Tuning an antibody Fv against a bacterial Band 7 domain-containing protein

The starting design is an antibody Fv that sits against helices and an adjoining loop of a bacterial Band 7 domain-containing protein. CDR-H2 covers a largely hydrophobic patch, with salt bridges around it. All structures and binding effects here are computed predictions, not bench measurements.

Target: MRIRNFESAKIKVNDNQGNPIEIATIVVWSVSDTAEAVFEVDDYESYVTIQSESALRIMASSFPYDPSDDAEAEVALRSHPVEIGERLKHEVQERLGKAGITVQEARISHLAYAPEQEAPEQEAPKQEAPK

Starting design: VH: EVQLVESGGGLIQPGGSLRLSCAASGLLIEYSDMSWVRQAPGKGLEWVSVILAPRLTAYADSVKGRFTISRDNSKNTLYLQMNSLRAEDTAVYYCARDDYRDYSWGQGTLVTVSS VL: DIQMTQSPSSLSASVGDRVTITCQASQDIRSKLNWYQQKPGKAPKLLIYDASRLQTGVPSRFSGSGSGTDFTFTISSLQPEDIATYYCQQDYNPRWTFGQGTRLEIK

The two are predicted to dock like this:
Amino acid sequence: MRIRNFESAKIKVNDNQGNPIEIATIVVWSVSDTAEAVFEVDDYESYVTIQSESALRIMASSFPYDPSDDAEAEVALRSHPVEIGERLKHEVQERLGKAGITVQEARISHLAYAPEQEAPEQEAPKQEAPK
Amino acid sequence: EVQLVESGGGLIQPGGSLRLSCAASGLLIEYSDMSWVRQAPGKGLEWVSVILAPRLTAYADSVKGRFTISRDNSKNTLYLQMNSLRAEDTAVYYCARDDYRDYSWGQGTLVTVSS
Amino acid sequence: DIQMTQSPSSLSASVGDRVTITCQASQDIRSKLNWYQQKPGKAPKLLIYDASRLQTGVPSRFSGSGSGTDFTFTISSLQPEDIATYYCQQDYNPRWTFGQGTRLEIK
Repeated sequence: MRIRNFESAKIKVNDNQGNPIEIATIVVWSVSDTAEAVFEVDDYESYVTIQSESALRIMASSFPYDPSDDAEAEVALRSHPVEIGERLKHEVQERLGKAGITVQEARISHLAYAPEQEAPEQEAPKQEAPK
Repeated sequence: EVQLVESGGGLIQPGGSLRLSCAASGLLIEYSDMSWVRQAPGKGLEWVSVILAPRLTAYADSVKGRFTISRDNSKNTLYLQMNSLRAEDTAVYYCARDDYRDYSWGQGTLVTVSS
Repeated sequence: DIQMTQSPSSLSASVGDRVTITCQASQDIRSKLNWYQQKPGKAPKLLIYDASRLQTGVPSRFSGSGSGTDFTFTISSLQPEDIATYYCQQDYNPRWTFGQGTRLEIK
């Protein structure tokens, strides 16, 4: 069983308050032996890349960057790294599980305001909304 | 709204080839997990193949080595290349989205393999 | 492959009846079980996903329950438009498998 690290590109999104931010993640993952027998093309890294970035975009847009920006928020991206990491791990695991991938850890590796952001510009699909 | 439209079915002799298409709207094929499922006349549903984006692929044992799933991102279209067709491949072929909480299906295209 | 055993294979019921269909998986699939409706000449339509979650636009008379290996699909008050064949399907892994189907008719 090989443990692998994936570090995402920085993506530009708006937080749940409309503030432009840059965010990236590290995802630690492995493929089960049972899953390795299923697929004809052994390029799990591309699948992890696409699904982790999708999960990151959804998660980042669901919370405020700073807790002072939303008094009703229980969780903010900047101030709750453990809770954000656990939620990200759950979302990434939900997406990758069908491929036999186990997510060992997920965390935010980069988080900052993005003052030059005019619109989210990551390679995310234009027509498919995150769930 | 997601819409999937299959085409390319028809009548073909055993040993022949066909390529099925699944044109998509309301989603980007490049980033989507997609499956082909078939249904022989009067029978149940049988999974054929899946592509997990961008290129993890798997096949049912009955079609492995004969069928190839692929996509053309510029046309937003999923394909199933079917070679060495047999009478038991006769079915309506559906494309379906394999997405958490969204399992949209097309209306199907009929493939008949007969002398 | 994960085998899905669906019962009954057919049933007849009257409008307004409660209808129950069961599905058993050959291994633990957690809640990764979907229910489809298929009318003659039409594609399958998803009704229930993740064992119990109602798809958008599906009437609330449809419901599902279960986890692990045993799953139940229920129509609380059968309507004439519910004539169809119903399938369970596991998506625990990408090699989807389906139950054999339940043909539902109105008396």

Binder residues carry H: or L: for the heavy or light chain, and unprefixed residues belong to the target. Numbering is sequential along each chain. At the outset, H:Leu52 and H:Leu56 rest on Phe39 and Tyr47, while H:Asp33 and H:Asp98 both pair with Lys98. Each mutant is built on the current lead, meaning the best design so far.

The first mutant changes L:aspartate 91 to alanine and L:tyrosine 92 to serine. Its predicted association with the target is favored over that of the starting design. L:91 has no stable target contact before or after, and L:92 only grazes Lys98, so direct contacts do not explain the gain. Elsewhere, H:Asp98 takes over from H:Leu52 in packing against Lys98, and H:Tyr31 gains a backbone hydrogen bond to Gln51. Both substitutions carry forward.

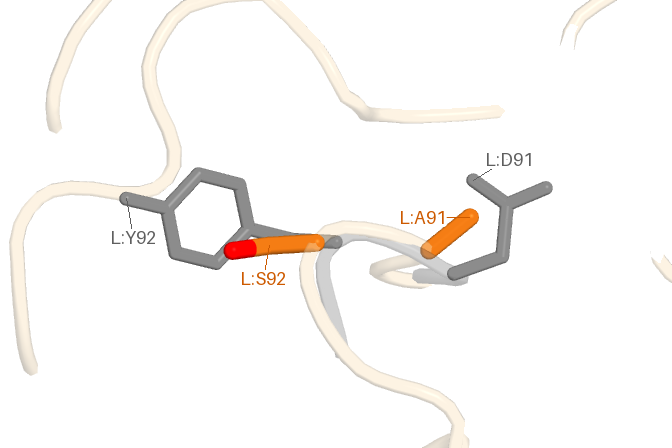
L:aspartate 91 to alanine and L:tyrosine 92 to serine, with old side chains gray, new ones orange, and no target residue (blue in other close-ups) near enough to draw. Each close-up shows one of several predicted models, with close polar atoms joined by dashes; a bond that most other predictions lack is treated as absent in the text.

Following H:aspartate 33 to leucine and H:arginine 101 to aspartate, predicted affinity decreases relative to the current lead. Leucine still lies against Tyr47 and Lys98, but cannot make the aspartate's hydrogen bond to the former or salt bridge to the latter. Reversing the charge at H:101 also removes a salt bridge with Glu91. Either loss could be responsible, and neither substitution is kept.

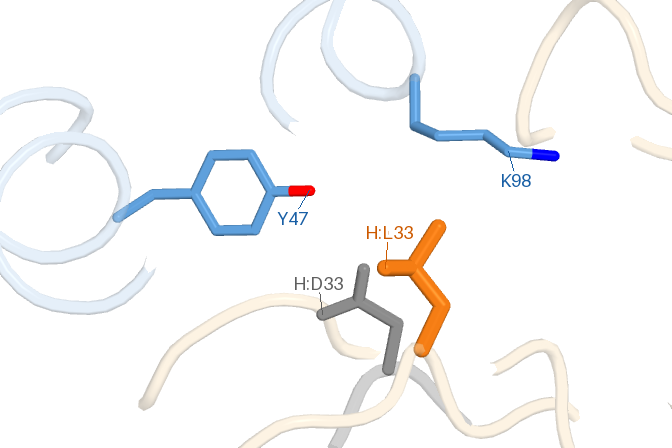
H:aspartate 33 to leucine, with target Tyr47 and Lys98.

The mutant with H:arginine 55 to serine and H:aspartate 98 to glutamate has an estimated affinity far lower than the current lead's. No reliable pose emerges, leaving only the old contacts to go on. Serine cannot replace the arginine's salt bridge to Asp43, and glutamate, though still acidic, may be too long for the close fit against Lys98.

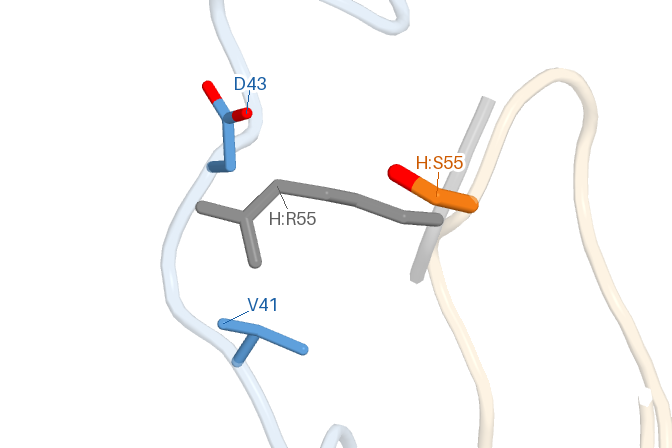
H:arginine 55 to serine, with target Val41 and Asp43.

For the binder carrying H:leucine 52 to methionine and L:arginine 95 to tyrosine, modelled association is disfavored relative to the current lead. Methionine keeps Phe39 and Tyr47 and also reaches Ala99, while tyrosine meets Val38 as arginine did. These contacts show no obvious cost, but H:Pro54 lifts away from Ser46 and Ile50, suggesting that CDR-H2 seats less well.

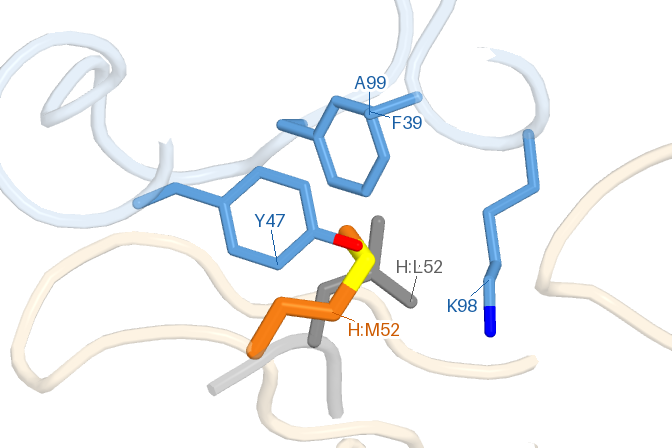
H:leucine 52 to methionine, among target Phe39, Tyr47, Lys98 and Ala99.

After H:proline 54 to leucine, H:tyrosine 100 to tryptophan and L:asparagine 93 to aspartate, computed affinity falls far below the current lead's. The mutant cannot be placed with confidence. In the lead, H:Tyr100 hydrogen-bonds to Glu91 and leans on Glu94, an arrangement a larger indole may not reproduce. Leucine could also crowd Ser46 and Ile50, whereas L:Asn93 has only a glancing contact with Lys98 to lose.

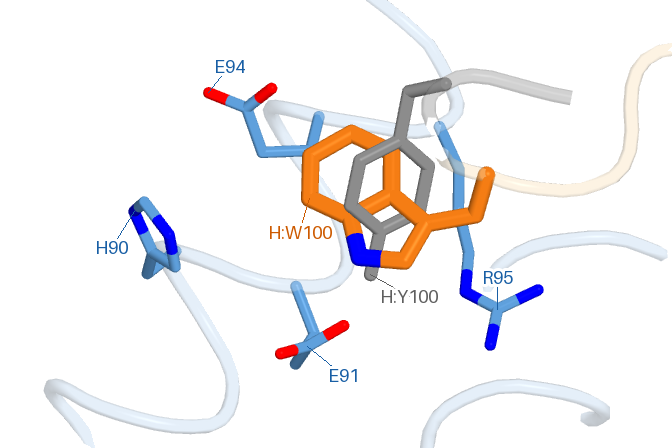
H:tyrosine 100 to tryptophan, with target His90, Glu91, Glu94 and Arg95.

The next mutant combines H:tyrosine 31 to aspartate, H:tyrosine 59 to arginine and L:proline 94 to phenylalanine. Its affinity is estimated to be higher than the current lead's. Where proline touched Phe39 and Lys98, L:Phe94 packs against Val38 and Phe39 and forms a backbone-to-backbone hydrogen bond with Lys98, plausibly through the amide hydrogen that proline lacks. H:Arg59 keeps the packing against Glu40 and adds a salt bridge. H:Asp31 gives up the bond to Gln51 and most of the contact with Ile50. The gains apparently outweigh that loss, though no single substitution can be credited, and all three carry forward.

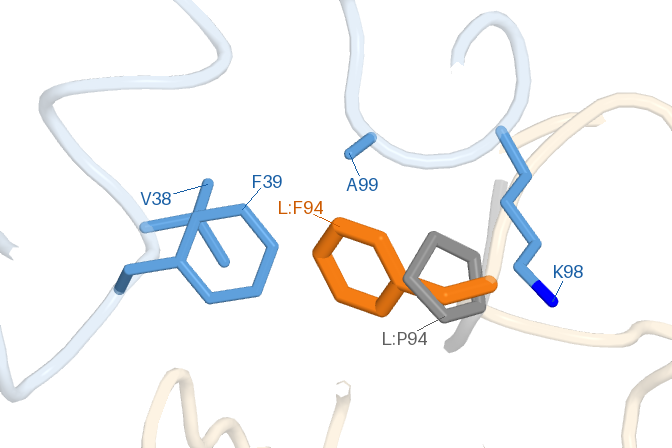
L:proline 94 to phenylalanine, with target Val38, Phe39, Lys98 and Ala99.

With H:aspartate 33 to tryptophan and H:alanine 53 to methionine, association is predicted to be strongly disfavored relative to the current lead. There is no trustworthy pose to inspect. Tryptophan removes the carboxylate that serves Tyr47 and Lys98, and enlarging two side chains beside Tyr47 may also overfill the space.

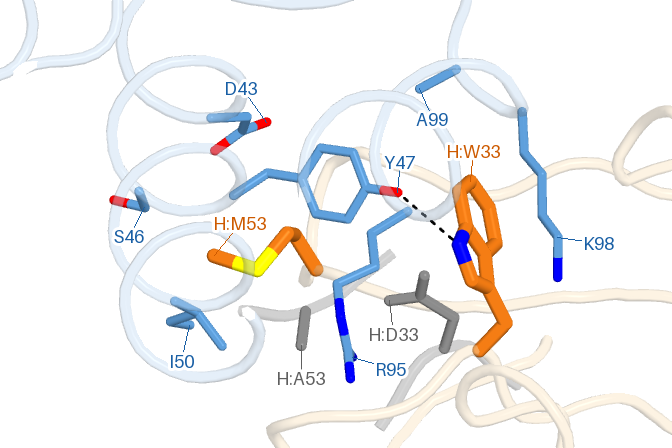
H:aspartate 33 to tryptophan and H:alanine 53 to methionine, with target residues including Tyr47, Ile50 and Lys98.

Following H:aspartate 33 to glutamate and H:tyrosine 100 to glutamate, modelled affinity decreases sharply from the current lead's. H:Glu33 retains the charge yet loses both the Tyr47 hydrogen bond and the Lys98 salt bridge, merely brushing Gln51 and Lys98. Side-chain length therefore seems to matter here. H:Glu100 loses the tyrosine's contacts with Glu91, Glu94 and Arg95, perhaps repelled by the two target glutamates.

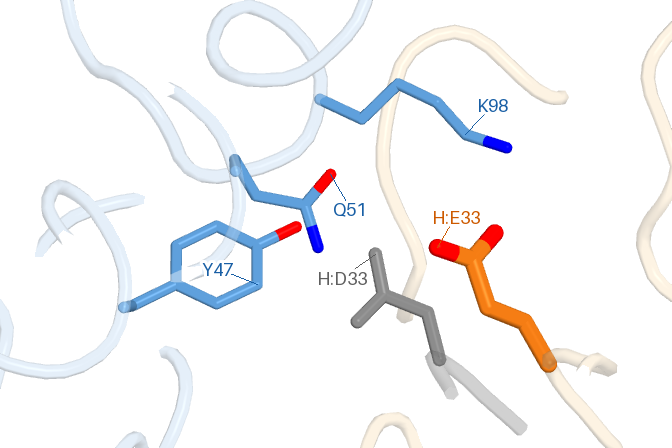
H:aspartate 33 to glutamate, with target Tyr47, Gln51 and Lys98.

The mutant with H:leucine 56 to tryptophan and L:phenylalanine 94 to methionine has a lower estimated affinity than the current lead. Tryptophan stays on Tyr47 but trades Phe39, Asp42, Asp43 and Tyr44 for Val41, Ser46 and Ile50, and H:Asp33 loses its hold on Tyr47. The big ring probably does not fit the leucine's niche. L:Met94 preserves the backbone bond to Lys98 and the contact with Phe39, but lets go of Val38.

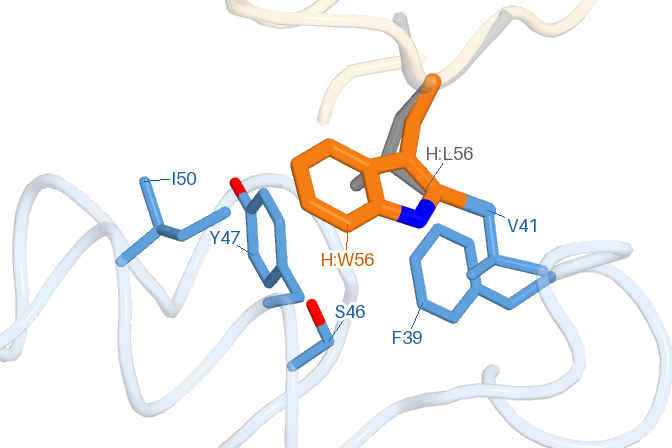
H:leucine 56 to tryptophan, with target Phe39, Val41, Ser46, Tyr47 and Ile50.

For the binder carrying H:aspartate 98 to proline, L:serine 92 to arginine and L:arginine 95 to lysine, computed association is heavily disfavored relative to the current lead. Its placement is uncertain. Proline cannot supply the aspartate's salt bridge to Lys98, and L:Arg92 would bring positive charge near that same lysine, so the two may compound each other. The replaced L:Arg95 only skims Val38 in the lead.

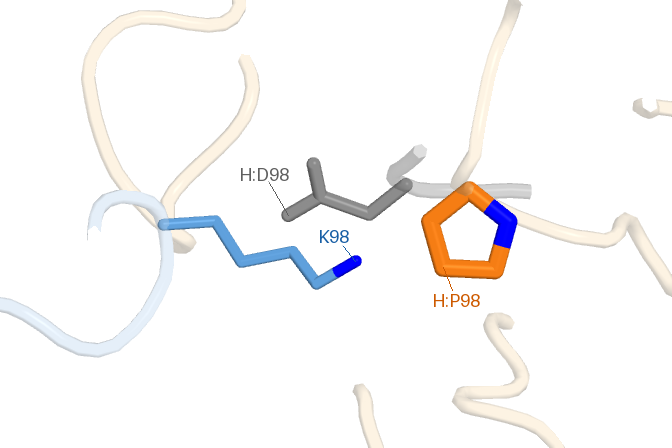
H:aspartate 98 to proline, with target Lys98.

After H:proline 54 to glycine and H:aspartate 99 to asparagine, predicted affinity is maintained at about the current lead's level. Glycine largely releases Ser46 and Ile50, but neighboring H:Ala53 settles onto Tyr47 and Ile50, which may compensate. H:Asn99 loses just a faint contact with Lys98. H:Tyr100 gains a hydrogen bond to Arg95, while H:Asp98 loses its backbone bond to Lys98. The lead stays unchanged.

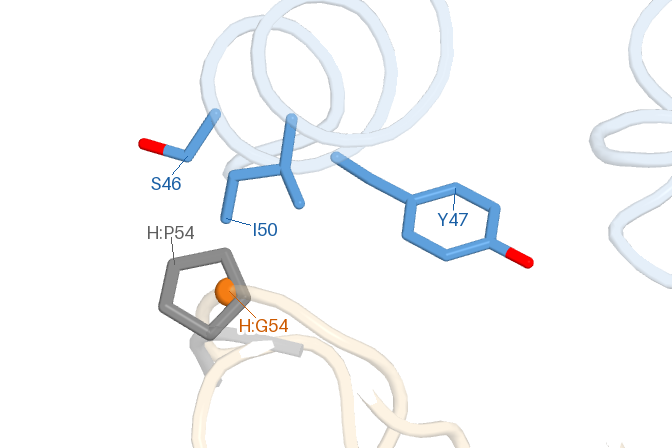
H:proline 54 to glycine, with target Ser46, Tyr47 and Ile50.

The mutant with H:leucine 52 to arginine and H:arginine 55 to asparagine is estimated to have much lower affinity than the current lead. It finds no dependable pose. A likely cause is forcing a charge into the leucine's nonpolar site among Phe39, Tyr47 and Ala99, although asparagine also forfeits the salt bridge with Asp43.

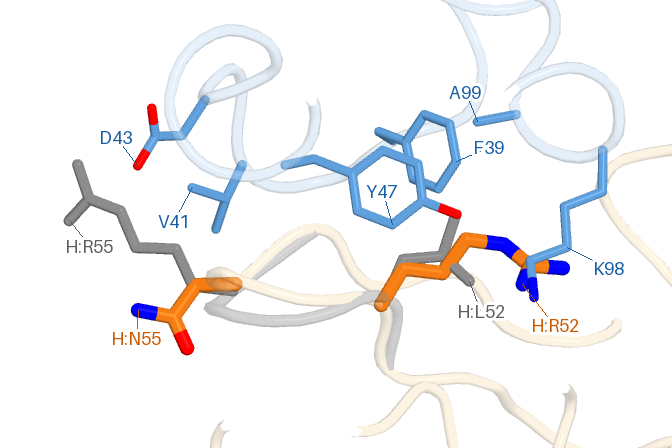
H:leucine 52 to arginine and H:arginine 55 to asparagine, with target residues including Phe39, Asp43 and Tyr47.

With H:aspartate 33 to proline and H:threonine 57 to serine, modelled association is greatly disfavored relative to the current lead. Proline still touches Tyr47, but has no hydrogen bond to it and no contact with Lys98. H:Ser57 keeps the backbone pairing with Glu40 while losing the threonine's additional hydrogen bond there. New contacts to Lys98 from H:Tyr103 and L:Phe94 apparently cannot make up the difference.

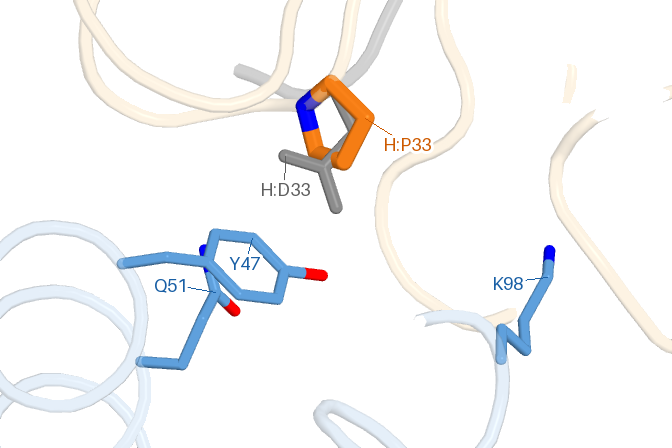
H:aspartate 33 to proline, with target Tyr47, Gln51 and Lys98.

Following H:isoleucine 29 to leucine and H:alanine 53 to leucine, predicted affinity increases over the current lead's. Alanine hardly reaches Tyr47 and Ile50, whereas H:Leu53 packs against both. H:Asp33 adds a hydrogen bond to Gln51, L:Phe94 replaces H:Leu52 against Ala99, and H:Arg55 loses its packing against Val41 and Asp43. Better hydrophobic coverage is the likeliest explanation, since H:29 makes no lasting target contact in either form, but an indirect contribution from it remains possible. Both substitutions are kept.

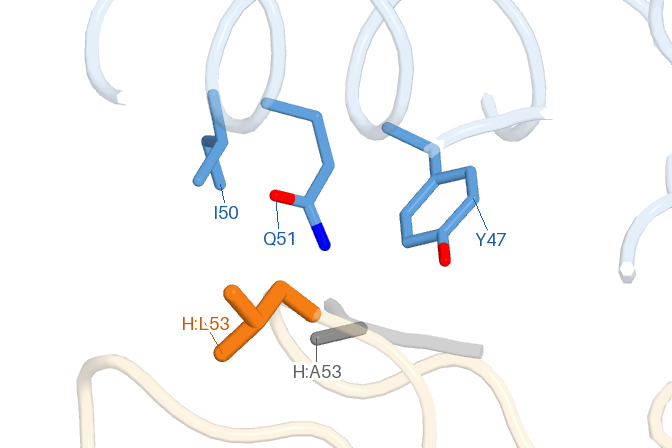
H:alanine 53 to leucine, with target Tyr47, Ile50 and Gln51.

This last mutant is the best design overall, with a confidently modelled interface and predicted binding far better than the start's. It carries H:Leu29, H:Asp31, H:Leu53, H:Arg59, L:Ala91, L:Ser92 and L:Phe94.

Final design: VH: EVQLVESGGGLIQPGGSLRLSCAASGLLLEDSDMSWVRQAPGKGLEWVSVILLPRLTARADSVKGRFTISRDNSKNTLYLQMNSLRAEDTAVYYCARDDYRDYSWGQGTLVTVSS VL: DIQMTQSPSSLSASVGDRVTITCQASQDIRSKLNWYQQKPGKAPKLLIYDASRLQTGVPSRFSGSGSGTDFTFTISSLQPEDIATYYCQQASNFRWTFGQGTRLEIK

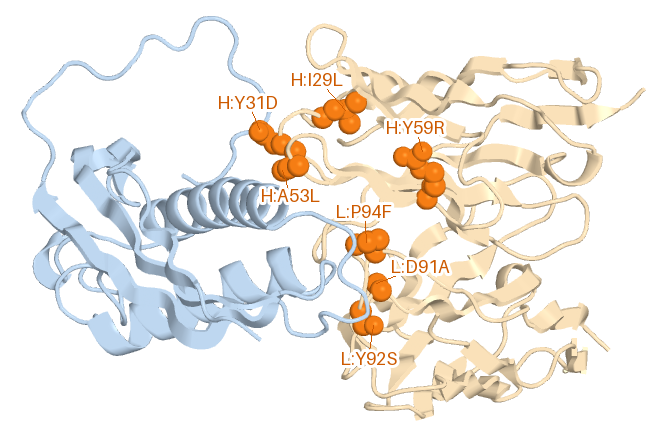
The final complex, with the target pale blue, the binder pale orange and side chains that differ from the start as orange spheres.

So what does this target want? Since the substitutions always come in groups, preferences at individual positions are inferences. The predictions favor short acidic side chains around Lys98, namely H:Asp98 and H:Asp33, the latter also bonding to Tyr47 and Gln51. Over Phe39, Tyr47 and Ile50 they favor medium-sized hydrophobic residues, with leucines at H:52, H:53 and H:56. L:Phe94 completes that patch while bonding to the backbone of Lys98. Along the acidic helix face, they favor keeping H:Tyr100 and H:Arg101 against Glu91, with L:Lys32 pairing with Glu94.

The predictions argue against replacing either key aspartate, even with glutamate, and against a charge at H:52, a bulky ring at H:56, or acids facing Glu91. Both mutants lacking H:Arg55 also fare badly. There appears to be more freedom at H:31 and H:99, and H:54 tolerates glycine in a model where its neighbor takes up the contact with Ile50.